# Reading an Antibody Interface on TilS, Swap by Swap

The target is tRNA lysidine(34) synthetase TilS, from the Terrabacteria group; the sequence shown may be one domain of it. The binder is an antibody Fv, and its residues are numbered sequentially along each chain.

Target sequence: MENNNNVCRLLRNDYIEPLYIRTRKHGDKICSKGMTGHQKVKDIFIDKKIPMKDRDLWPIVVDATDTIIWIPGIKKSKIDKSNKEKYDIILKYY

Starting design: VH: EVQLVESGGGLVQPGGSLRLSCAASEITSDRYVDRWVRQAPGKGLEWVSDISSYDTTHYADSVKGRFSISRDNSKNTMYLQMSDLRAEDTAVYYCARIEKEKGEIKRVWGQGTTVTVSS VL: DIQMTQSPASLSASVGDRVTISCQASQDIGDYLNWYQHKPGRAPKLLIFDATKLDTGVPSRFSGSGSGTHFTLTISSLQPEDIATYYCLQTFTFPLTFGGGTKVEIK

Predicted starting complex, target first:
């Protein structure tokens, strides 16, 4: 219900199904919520001080176009909705 | 509106190879997925493969290692390279594009091309 | 992989009848279920997406319901042009999987 990186809310029309989970690839980038440009996943992991051993194992949520939607616990893309906005699905990371 | 036209079907012997093409009539989005779906005679529809606008690929287990999906952006055309063809690959092959355009998701299909694998 | 089981495999009904087709997923797929109509010699045609939403230009006699593992496609009043095979497709995860199809005939 707030800016919680463990929760991602999506409108179905903002992505192409299916969503799937993968680990990072070289050159990965996300259009972060609140930004007009892309941010490299490498730089996000450095900024968030993610331990080196965890970086290649961290889940990354993408849609069928391989566009990064959400890095659970860490960063949400521009298509994330607040709990006050309309959304079709809610994804939770535990 | 995008139109899709498949080509490259035909008769091929078991163990042979064939390349299908799916030409799109125009470029309308930079976020899309191109898809192959097939129907063998007397059977239902089967998903075969996807390729994303970022060239990420997915394959059905029945074709992994034998089929390769690719795209040539200069020709707005995707391809399905089929190798080590088997009788069970005989089917009508349809291509489709799912794209995000002007805030909407649009789904377009071709009319199909027939592949027959026979001795 | 997610298995999609359709029933019945075929049915025959009169014009004006209500027709119901079932689709069951081997695991919870939420609302990630599409319904397709397929006529011989034609490309598959999307009828319903997200389990319940009618695609643009699809007649209102078609409706979808269900969530999770059990889904239905309903034709409220069968018309002659509805002769086709109907397929559900799960879009929850790769590999994408269709149901086995339901062939609908008149009479």
């Amino acid at each position: 219900m707030e800016n919680n990186n463990n929760v991602c809310r999506l409108l179905r029309n903002d992505y192409i199904e299916p969503l799937y989970i993968r680990t990072r690839k070289h050159g990965d980038k996300i259009c972060s919520k609140g930004m007009t440009g892309h941010q490299k996943v490498k730089d996000i992991f450095i900024d968030k001080k993610i331990p080196m051993k965890d970086r290649d194992l961290w889940p990354i949520v993408v849609d069928a176009t391989d566009t990064i939607i959400w890095i659970p616990g860490i960063k949400k893309s521009k298509i994330d909705k607040s709990n006050k906005e309309k959304y079709d699905i809610i994804l939770k990371y535990y | 509106e995008v139109q899709l036209v498949e080509s490259g079907g035909g008769l091929v012997q078991p163990g042979g190879s064939l390349r299908l093409s799916c030409a799109a009539s125009e470029i309308t989005s930079d976020r899309y997925v191109d898809r192959w779906v097939r129907q063998a005679p007397g059977k239902g529809l089967e998903w075969v493969s996807d390729i994303s606008s970022y060239d990420t690929t997915h394959y059905a287990d029945s074709v992994k290692g034998r089929f390769s999906i690719s795209r040539d952006n200069s020709k707005n055309t995707m391809y399905l390279q089929m190798s080590d063809l088997r009788a069970e690959d005989t089917a009508v092959y349809y291509c489709a594009r799912i794209e995000k355009e002007k805030g909407e998701i649009k789904r377009v299909w071709g009319q199909g091309t027939t592949v027959t694998v026979s001795s | 992989d997610i298995q999609m089981t359709q029933s019945p495999a075929s049915l025959s009904a009169s014009v004006g009848d209500r027709v119901t087709i079932s689709c069951q997923a081997s695991q919870d797929i939420g609302d990630y279920l599409n319904w397709y109509q397929h006529k011989p010699g034609r490309a598959p045609k999307l009828l319903i997406f997200d389990a319940t939403k009618l695609d643009t230009g699809v007649p209102s006699r078609f409706s979808g319901s269900g969530s999770g593992t059990h889904f239905t496609l309903t034709i409220s009043s069968l018309q002659p042009e509805d002769i086709a095979t109907y397929y559900c497709l799960q879009t929850f995860t790769f590999p994408l999987t269709f149901g086995g199809g339901t062939k609908v005939e008149i009479k």

Every structure and every effect on binding described here is computed; none has been measured.

## 1. Heavy-chain V33→L + Y54→T, light-chain D50→Y

In the starting design, heavy-chain V33 packs on the target's A64 and T65, and heavy-chain Y54 packs on its D66. Light-chain D50 forms a salt bridge with the target's R12 but also sits near E17, which carries the same negative charge.

Together the three swaps are predicted to be beneficial, and all three enter the baseline. Heavy-chain L33 now packs on target I16 and A64, while T54 only grazes T65 and D66. Light-chain Y50 packs on R12 and E17 and hydrogen-bonds to E17. Replacing an acid with a neutral tyrosine may ease repulsion from E17, though the trial does not separate the three effects.

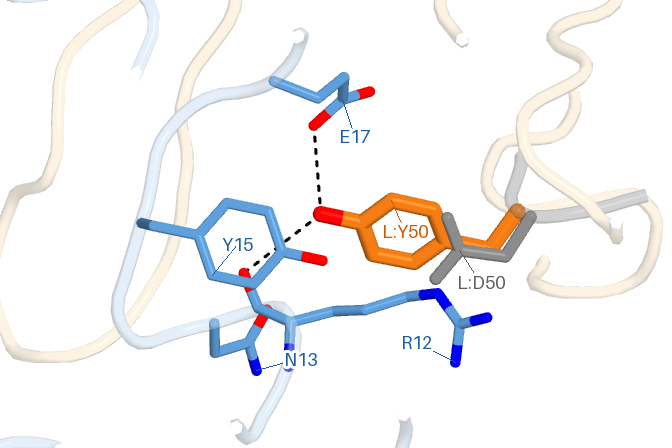
Light-chain D50→Y, with the old side chain in gray, the new one in orange and the target's R12, N13, Y15 and E17 in blue. Only one of the repeated predictions is pictured each time, with dashes for its possible hydrogen bonds; the text goes by what most predictions agree on, which may be fewer bonds.

## 2. Heavy-chain S53→R, light-chain D31→H + L96→G

Heavy-chain S53 has only slight contact with target T65. Light-chain D31 holds a salt bridge with R12, and light-chain L96 packs on P18.

The modelled interface deteriorates badly, so the baseline is unchanged. None of the three new residues keeps a steady contact with the target. Two further links to E17 also vanish: the salt bridge from heavy-chain R107 and the hydrogen bond from light-chain Y50. Glycine has no side chain with which to cover P18, which probably contributes to the loss.

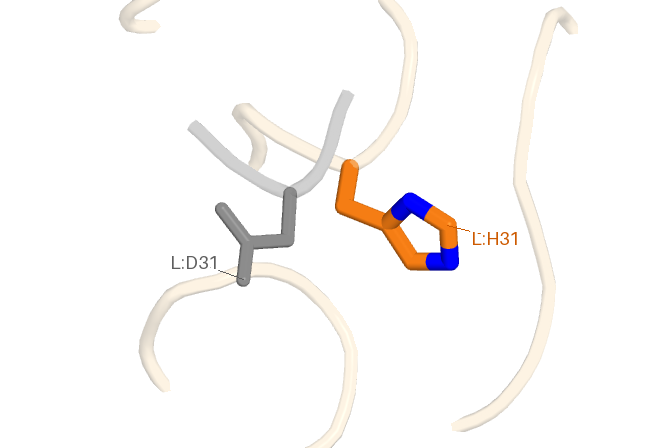
Light-chain D31→H, with the old binder laid onto the new pose and no target residue close enough to be drawn.

## 3. Heavy-chain L33→S + T54→N, light-chain Y32→I

Heavy-chain L33 packs on target I16 and A64, and T54 grazes T65 and D66. Light-chain Y32 hydrogen-bonds to Y15 and packs on E17.

This version is less likely to bind, by the model, and the baseline stands. Heavy-chain S33 still packs on A64 but loses I16. N54 gains packing on D66 and a hydrogen bond to its backbone. Light-chain I32 keeps its packing on E17 but cannot hydrogen-bond to Y15. The gain at position 54 evidently does not make up for the rest; a small, polar serine is probably a poor partner for I16.

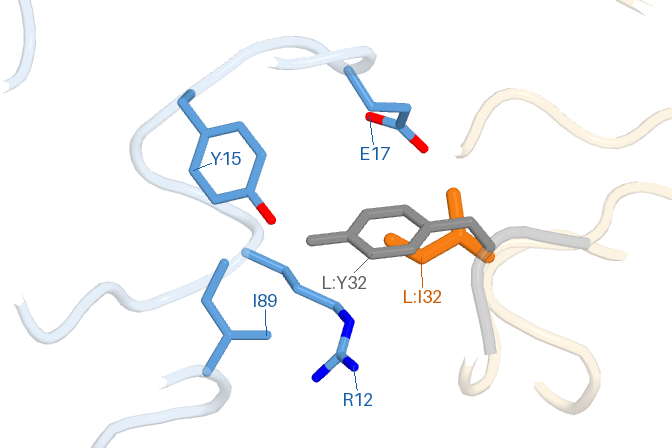
Light-chain Y32→I beside the target's R12, Y15, E17 and I89.

## 4. Light-chain Y32→E + Y50→I + T93→V

All three swaps lie in the light chain. Y32 hydrogen-bonds to target Y15 and packs on E17; Y50 packs on R12 and E17 and hydrogen-bonds to E17; T93 brushes P18.

Predicted binding is weaker, and none of the swaps is kept. E32 forms a salt bridge with R12 but brings its negative charge close to E17. I50 retains only the packing on R12, and V93 touches P18 as lightly as threonine did. The likely difficulty is that both swaps at the larger contacts serve E17 poorly, one by charge and the other by lacking a polar group.

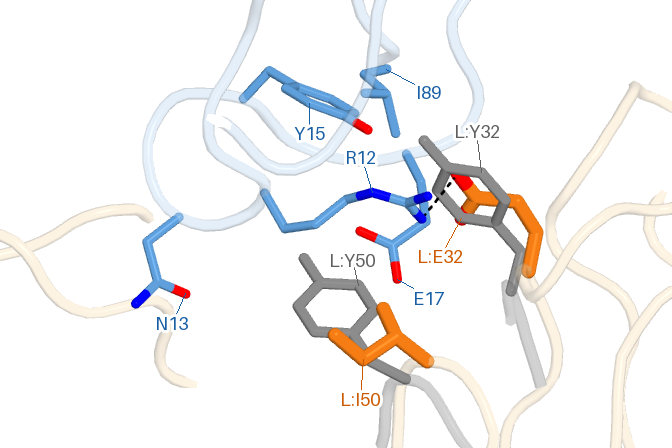
Light-chain Y32→E and Y50→I, with the target's R12, N13, Y15, E17 and I89.

## 5. Heavy-chain G103→F, light-chain Y32→W + F94→Y

Heavy-chain G103 lightly touches target N13. Light-chain Y32 contacts Y15 and E17 as before, and light-chain F94 packs on P18, Y20 and A64.

The set ranks lower than the baseline, which carries on unaltered. Heavy-chain F103 makes a hydrogen bond to N13 through its own backbone. Light-chain W32 packs on Y15, L19 and I89 but gives up the hydrogen bond to Y15 and the packing on E17. Light-chain Y94 keeps only P18. Elsewhere, heavy-chain K100 and light-chain N34 gain contacts, while heavy-chain T56 loses D66 and H58 loses Y20. Thinner cover over Y20 and A64 may be part of the cost.

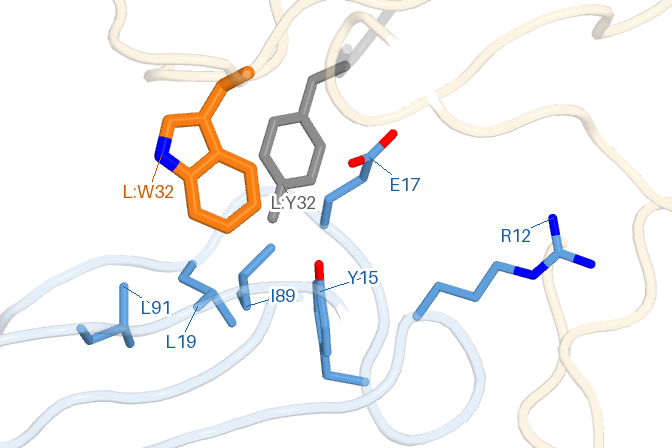
Light-chain Y32→W, with the target's R12, Y15, E17, L19, I89 and L91.

## 6. Heavy-chain R107→V, light-chain T91→A

Both original residues serve target E17: heavy-chain R107 through a salt bridge, light-chain T91 through a hydrogen bond and packing.

The pair is predicted to be deleterious and is set aside. Heavy-chain V107 has no steady contact with the target, and light-chain A91 merely grazes E17 and P18. Heavy-chain R31 also loses its packing on T67. Valine and alanine offer neither charge nor a polar side-chain group, so E17 probably goes undersatisfied, although the trial cannot say which loss matters more.

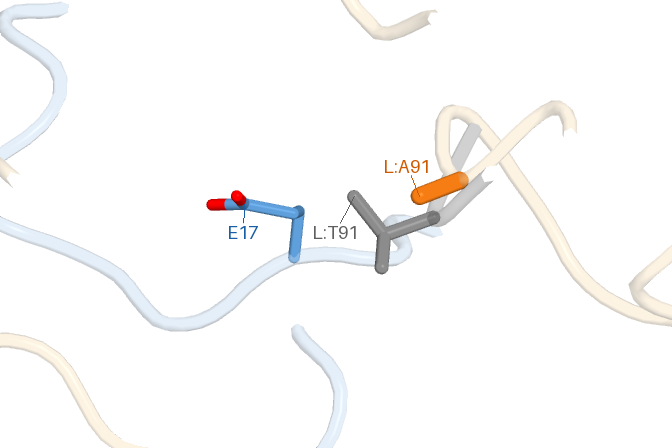
Light-chain T91→A near the target's E17.

## 7. Heavy-chain S52→N, light-chain F94→W

Heavy-chain S52 packs on target T65. Light-chain F94 packs on P18, Y20 and A64.

The modelled interface improves, and both swaps join the baseline. Heavy-chain N52 keeps T65 and adds a hydrogen bond to the backbone of A64. Light-chain W94 packs on the same three residues as phenylalanine did. Around them, heavy-chain R31 trades its T67 contacts for a hydrogen bond to the backbone of T65, T54 packs on D66, and light-chain Y32 packs on Y15; heavy-chain T56 loses a hydrogen bond to D66. Asparagine's longer polar side chain plausibly helps, but the share owed to tryptophan is unresolved.

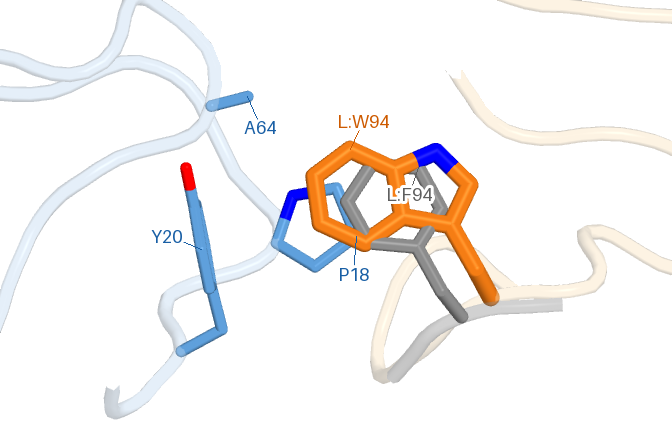
Light-chain F94→W against the target's P18, Y20 and A64.

## 8. Heavy-chain S53→T + T54→Y, light-chain D31→S

Heavy-chain S53 barely meets target T65, whereas T54 packs on D66 and hydrogen-bonds to it. Light-chain D31 packs on R12 and forms a salt bridge with it. The swap at 54 restores the starting design's tyrosine.

The model favors this combination, and all three swaps are carried forward. Yet the new residues themselves touch less: heavy-chain T53 and light-chain S31 have no steady target contact, and heavy-chain Y54 only skims T65 and D66. Elsewhere, heavy-chain R31 regains T67 and N52 adds a hydrogen bond to D66, while K100 loses its salt bridge with D14 and light-chain Y50 its hydrogen bond to the backbone of R12. These mixed contacts do not explain the predicted gain.

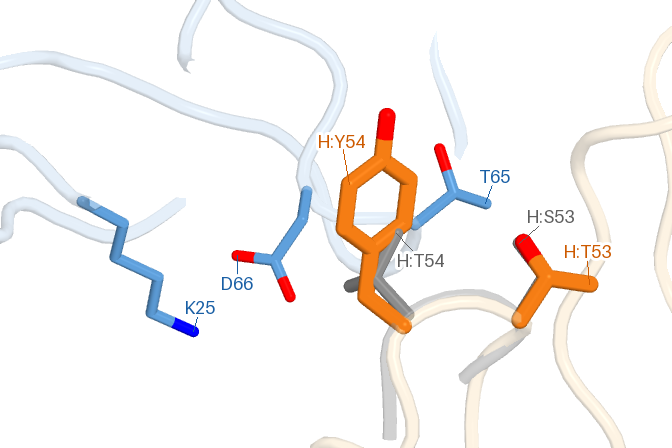
Heavy-chain S53→T and T54→Y, with the target's K25, T65 and D66.

## 9. Heavy-chain Y32→T, light-chain T91→F + W94→Y

Heavy-chain Y32 makes slight contact with target T65. Light-chain T91 hydrogen-bonds to E17 and packs on it; light-chain W94 packs on P18, Y20 and A64.

Predicted binding is much weaker, and the baseline keeps its original residues. The model finds no placement reliable enough for the new contacts to be read. Phenylalanine at 91 has no polar side-chain group to offer E17, a possible factor, but the three swaps cannot be told apart.

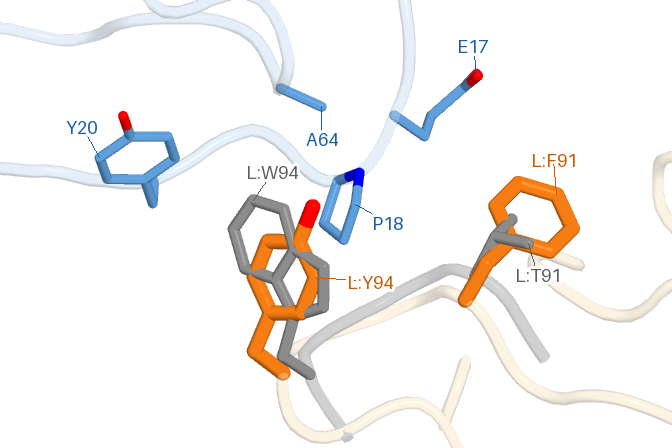
Light-chain T91→F and W94→Y, with the target's E17, P18, Y20 and A64.

## 10. Heavy-chain R31→K, light-chain Y50→D + F92→A

Heavy-chain R31 packs on target T67 and hydrogen-bonds to it. Light-chain Y50 packs on R12 and D88 and hydrogen-bonds to the backbone of D88. Light-chain F92 grazes P18 and L19.

The combination is predicted to be neutral, and the baseline is left as it was. Heavy-chain K31 keeps the hydrogen bond but not the packing. Light-chain D50 packs on R12 and lies near the like-charged D88, A92 grazes the same two residues as before, and N34 loses its hydrogen bond to E17. At position 50, attraction to R12 may roughly offset repulsion from D88.

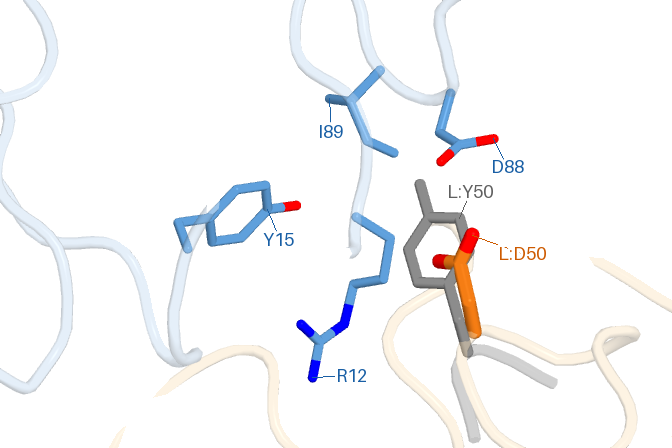
Light-chain Y50→D, with the target's R12, Y15, D88 and I89.

## 11. Heavy-chain Y32→Q + E99→D, light-chain Y50→F

Heavy-chain Y32 and E99 lightly touch target T65 and I16, respectively. Light-chain Y50 packs on R12 and D88, with a hydrogen bond to the backbone of D88.

The model sees essentially no difference, so these swaps are not adopted. Heavy-chain Q32 and D99 repeat the slight contacts of their predecessors. Light-chain F50 packs on R12, D88 and I89 without the hydrogen bond. Heavy-chain R31 gains a salt bridge with D63, while K100 loses a hydrogen bond to the backbone of D14 and light-chain Y32 loses I89. An aromatic ring at light-chain 50 may be enough here, even without the hydroxyl.

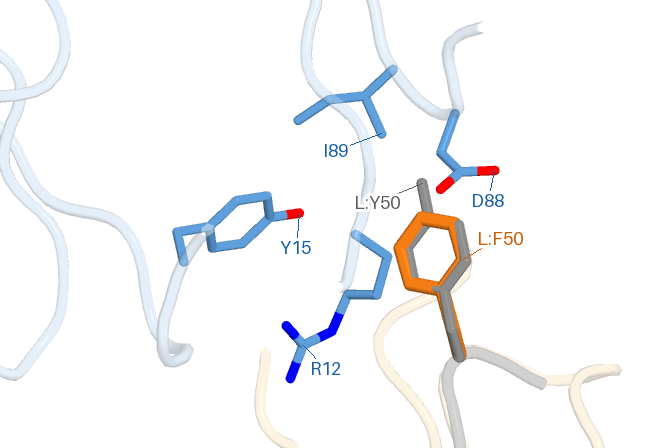
Light-chain Y50→F beside the target's R12, Y15, D88 and I89.

## 12. Heavy-chain N52→R + G103→N + E104→R

Heavy-chain N52 packs on target T65 and hydrogen-bonds to D66 and to the backbone of A64. Heavy-chain G103 and E104 just touch N13.

This trial ranks far lower, and the baseline holds. R52 forms a salt bridge with D66, hydrogen-bonds to Y20 and packs on Y20 and A64, while N103 and R104 still just touch N13. Heavy-chain R31 and K100 gain contacts too, but L33 loses I16 and T56 loses D66. The much larger arginine may disturb its neighbors; the contacts alone do not account for so large a drop.

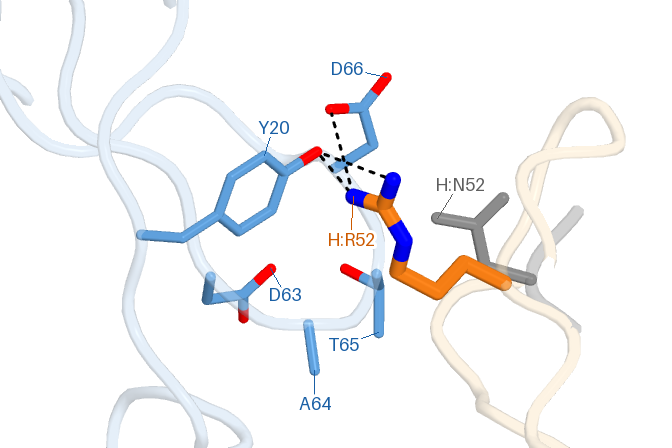
Heavy-chain N52→R, with the target's Y20, D63, A64, T65 and D66.

## 13. Heavy-chain L33→Y + R35→N, light-chain Y50→D

Heavy-chain L33 packs on target I16 and A64, and R35 lightly touches E17. Light-chain Y50 packs on R12 and D88 and hydrogen-bonds to the backbone of D88.

The swaps are predicted to be deleterious together, and the baseline does not move. Heavy-chain Y33 packs on the same pair as leucine, N35 has no steady contact, and light-chain D50 again packs on R12 near D88. Heavy-chain K100 gains a salt bridge with D14 and I105 packs on I16, but N52 and T56 lose hydrogen bonds to D66, and light-chain N34 loses one to E17. Removing R35's positive charge near E17 may contribute.

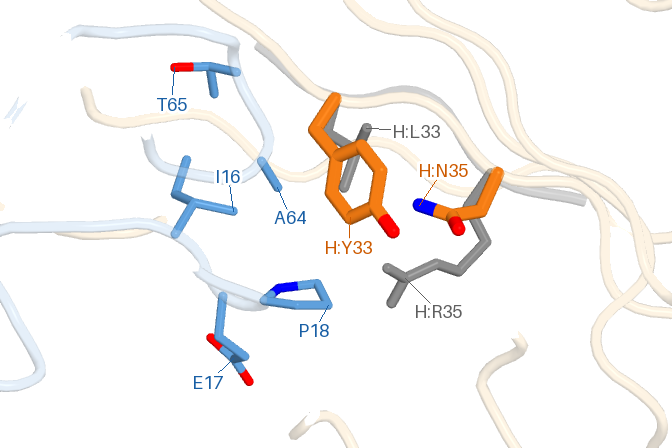
Heavy-chain L33→Y and R35→N, with the target's I16, E17, P18, A64 and T65.

## 14. Heavy-chain G103→Q, light-chain L96→W

Heavy-chain G103 touches target N13 lightly, and light-chain L96 packs on P18.

By the model, this pair is much less likely to bind, and neither swap is retained. Heavy-chain Q103 grazes N13 and D14, and light-chain W96 still packs on P18. The damage appears elsewhere: heavy-chain L33 loses both I16 and A64, and K100 loses its hydrogen bond to the backbone of D14. Tryptophan's bulk may be too great for position 96, though Q103 could share the blame.

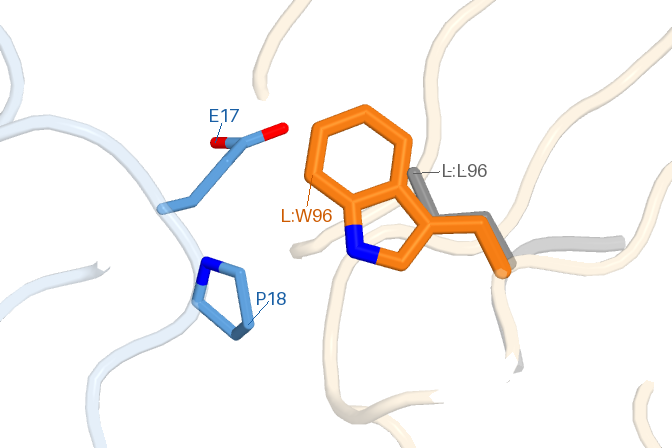
Light-chain L96→W near the target's E17 and P18.

## 15. Heavy-chain Y32→K + E99→V, light-chain T91→K

Heavy-chain Y32 and E99 make slight contacts with target T65 and I16. Light-chain T91 packs on E17 and hydrogen-bonds to it.

The modelled interface is far poorer, and the baseline remains in place. The binder now sits differently on the target, so contacts cannot be compared one for one. Heavy-chain K32 packs on I16, and V99 has no steady contact. Light-chain K91 hydrogen-bonds to Y20 through its own backbone and to the backbone of A64 through its side chain. The long, charged lysine may not fit the place of a small threonine.

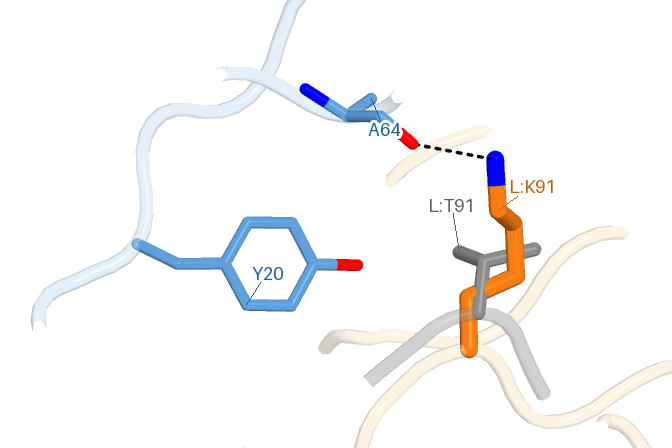
Light-chain T91→K, with the old binder laid onto the new pose and the target's Y20 and A64 shown.

## 16. Heavy-chain Y54→M + E99→D, light-chain W94→I

Heavy-chain Y54 skims target T65 and D66, and E99 touches I16 lightly. Light-chain W94 packs on P18, Y20 and A64.

Predicted binding is weaker, and the earlier residues stay. Heavy-chain M54 packs on D66, and D99 resembles E99 in its slight contact. Light-chain I94 packs only on Y20. Heavy-chain H58 gains Y20 and R31 a hydrogen bond to the backbone of T65, but R31 loses its packing on T67, L33 loses A64, and N52 its hydrogen bond to D66. Isoleucine is smaller than tryptophan and not aromatic, so it probably covers this patch less well.

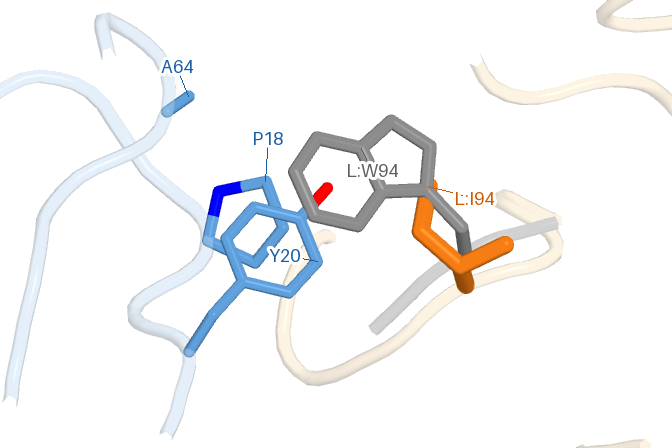
Light-chain W94→I against the target's P18, Y20 and A64.

## 17. Heavy-chain N52→K, light-chain F49→Y + Y50→W

Heavy-chain N52 packs on target T65 and hydrogen-bonds to D66 and the backbone of A64. Light-chain F49, a framework residue, packs on R12. Light-chain Y50 packs on R12 and D88 and hydrogen-bonds to the backbone of D88.

The trial ranks below the baseline, and its swaps are dropped. Heavy-chain K52 turns to Y20 and A64, with a hydrogen bond to Y20, and gives up asparagine's contacts with T65 and D66. Light-chain Y49 keeps R12 and adds a hydrogen bond to N13; W50 packs on R12, D88 and I89. Heavy-chain R31 gains a hydrogen bond to the backbone of T65, but L33 loses A64 and T56 loses D66. Lysine's length and charge may suit position 52 less well than compact asparagine.

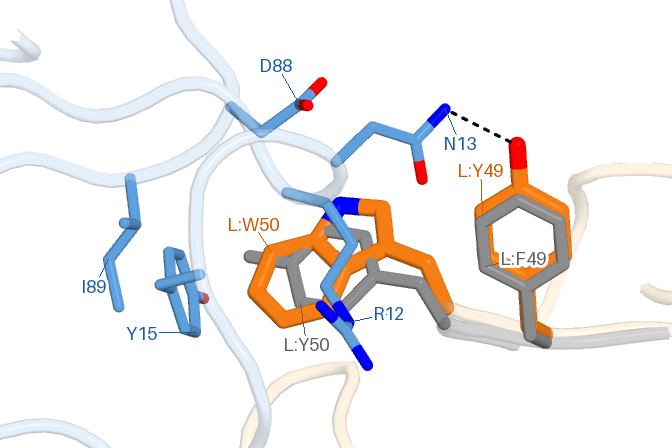
Light-chain F49→Y and Y50→W, with the target's R12, N13, Y15, D88 and I89.

## The best design and what this target wants

The best design is the baseline set in trial 8, predicted to bind far better than the starting design. It differs from the start by heavy-chain V33→L + S52→N + S53→T and light-chain D31→S + D50→Y + F94→W.

Final design: VH: EVQLVESGGGLVQPGGSLRLSCAASEITSDRYLDRWVRQAPGKGLEWVSDINTYDTTHYADSVKGRFSISRDNSKNTMYLQMSDLRAEDTAVYYCARIEKEKGEIKRVWGQGTTVTVSS VL: DIQMTQSPASLSASVGDRVTISCQASQDIGSYLNWYQHKPGRAPKLLIFYATKLDTGVPSRFSGSGSGTHFTLTISSLQPEDIATYYCLQTFTWPLTFGGGTKVEIK

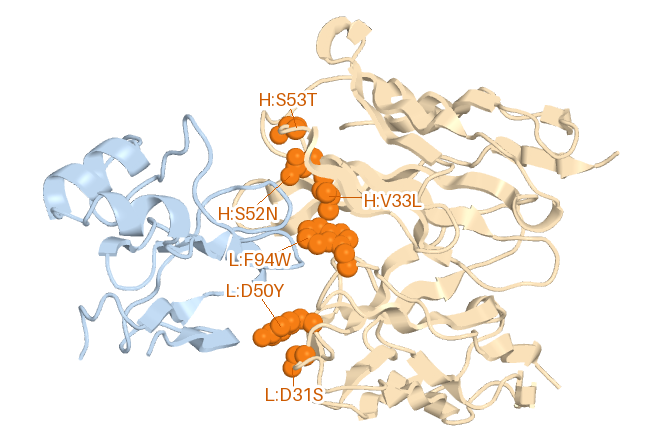
The whole final complex, with the target in pale blue, the binder in pale orange and the side chains that differ from the start as orange spheres.

The predictions favor a greasy, well-fitted surface over target I16, P18, Y20 and A64. Heavy-chain 33 suits leucine; serine and tyrosine there appear only in weaker sets. Light-chain 94 favors a broad aromatic, with tryptophan in the best design and tyrosine and isoleucine in losing sets. Light-chain 96 favors leucine: glycine and tryptophan both accompany large losses.

Target E17 calls for polar or positively charged partners. Threonine at light-chain 91 and arginine at heavy-chain 107 are worth keeping, as is tyrosine at light-chain 32, which also serves Y15. Additional negative charge near E17 is a risk.

Beside T65 and D66, heavy-chain 52 favors compact, polar asparagine over long, basic arginine or lysine. Near R12 and D88, light-chain 50 is more forgiving: tyrosine is the choice in the best design, phenylalanine appears in a neutral set, and aspartate in one neutral and one weaker set.

Some positions remain open. Light-chain 31 can lose its salt bridge within an improving set, and heavy-chain 54 shows no clear preference. Because every trial combines swaps, these lessons are leanings rather than isolated effects. The predictions favor preserving the hydrophobic patch and the partners of E17 first, and avoiding oversized or charged replacements where a compact residue already fits.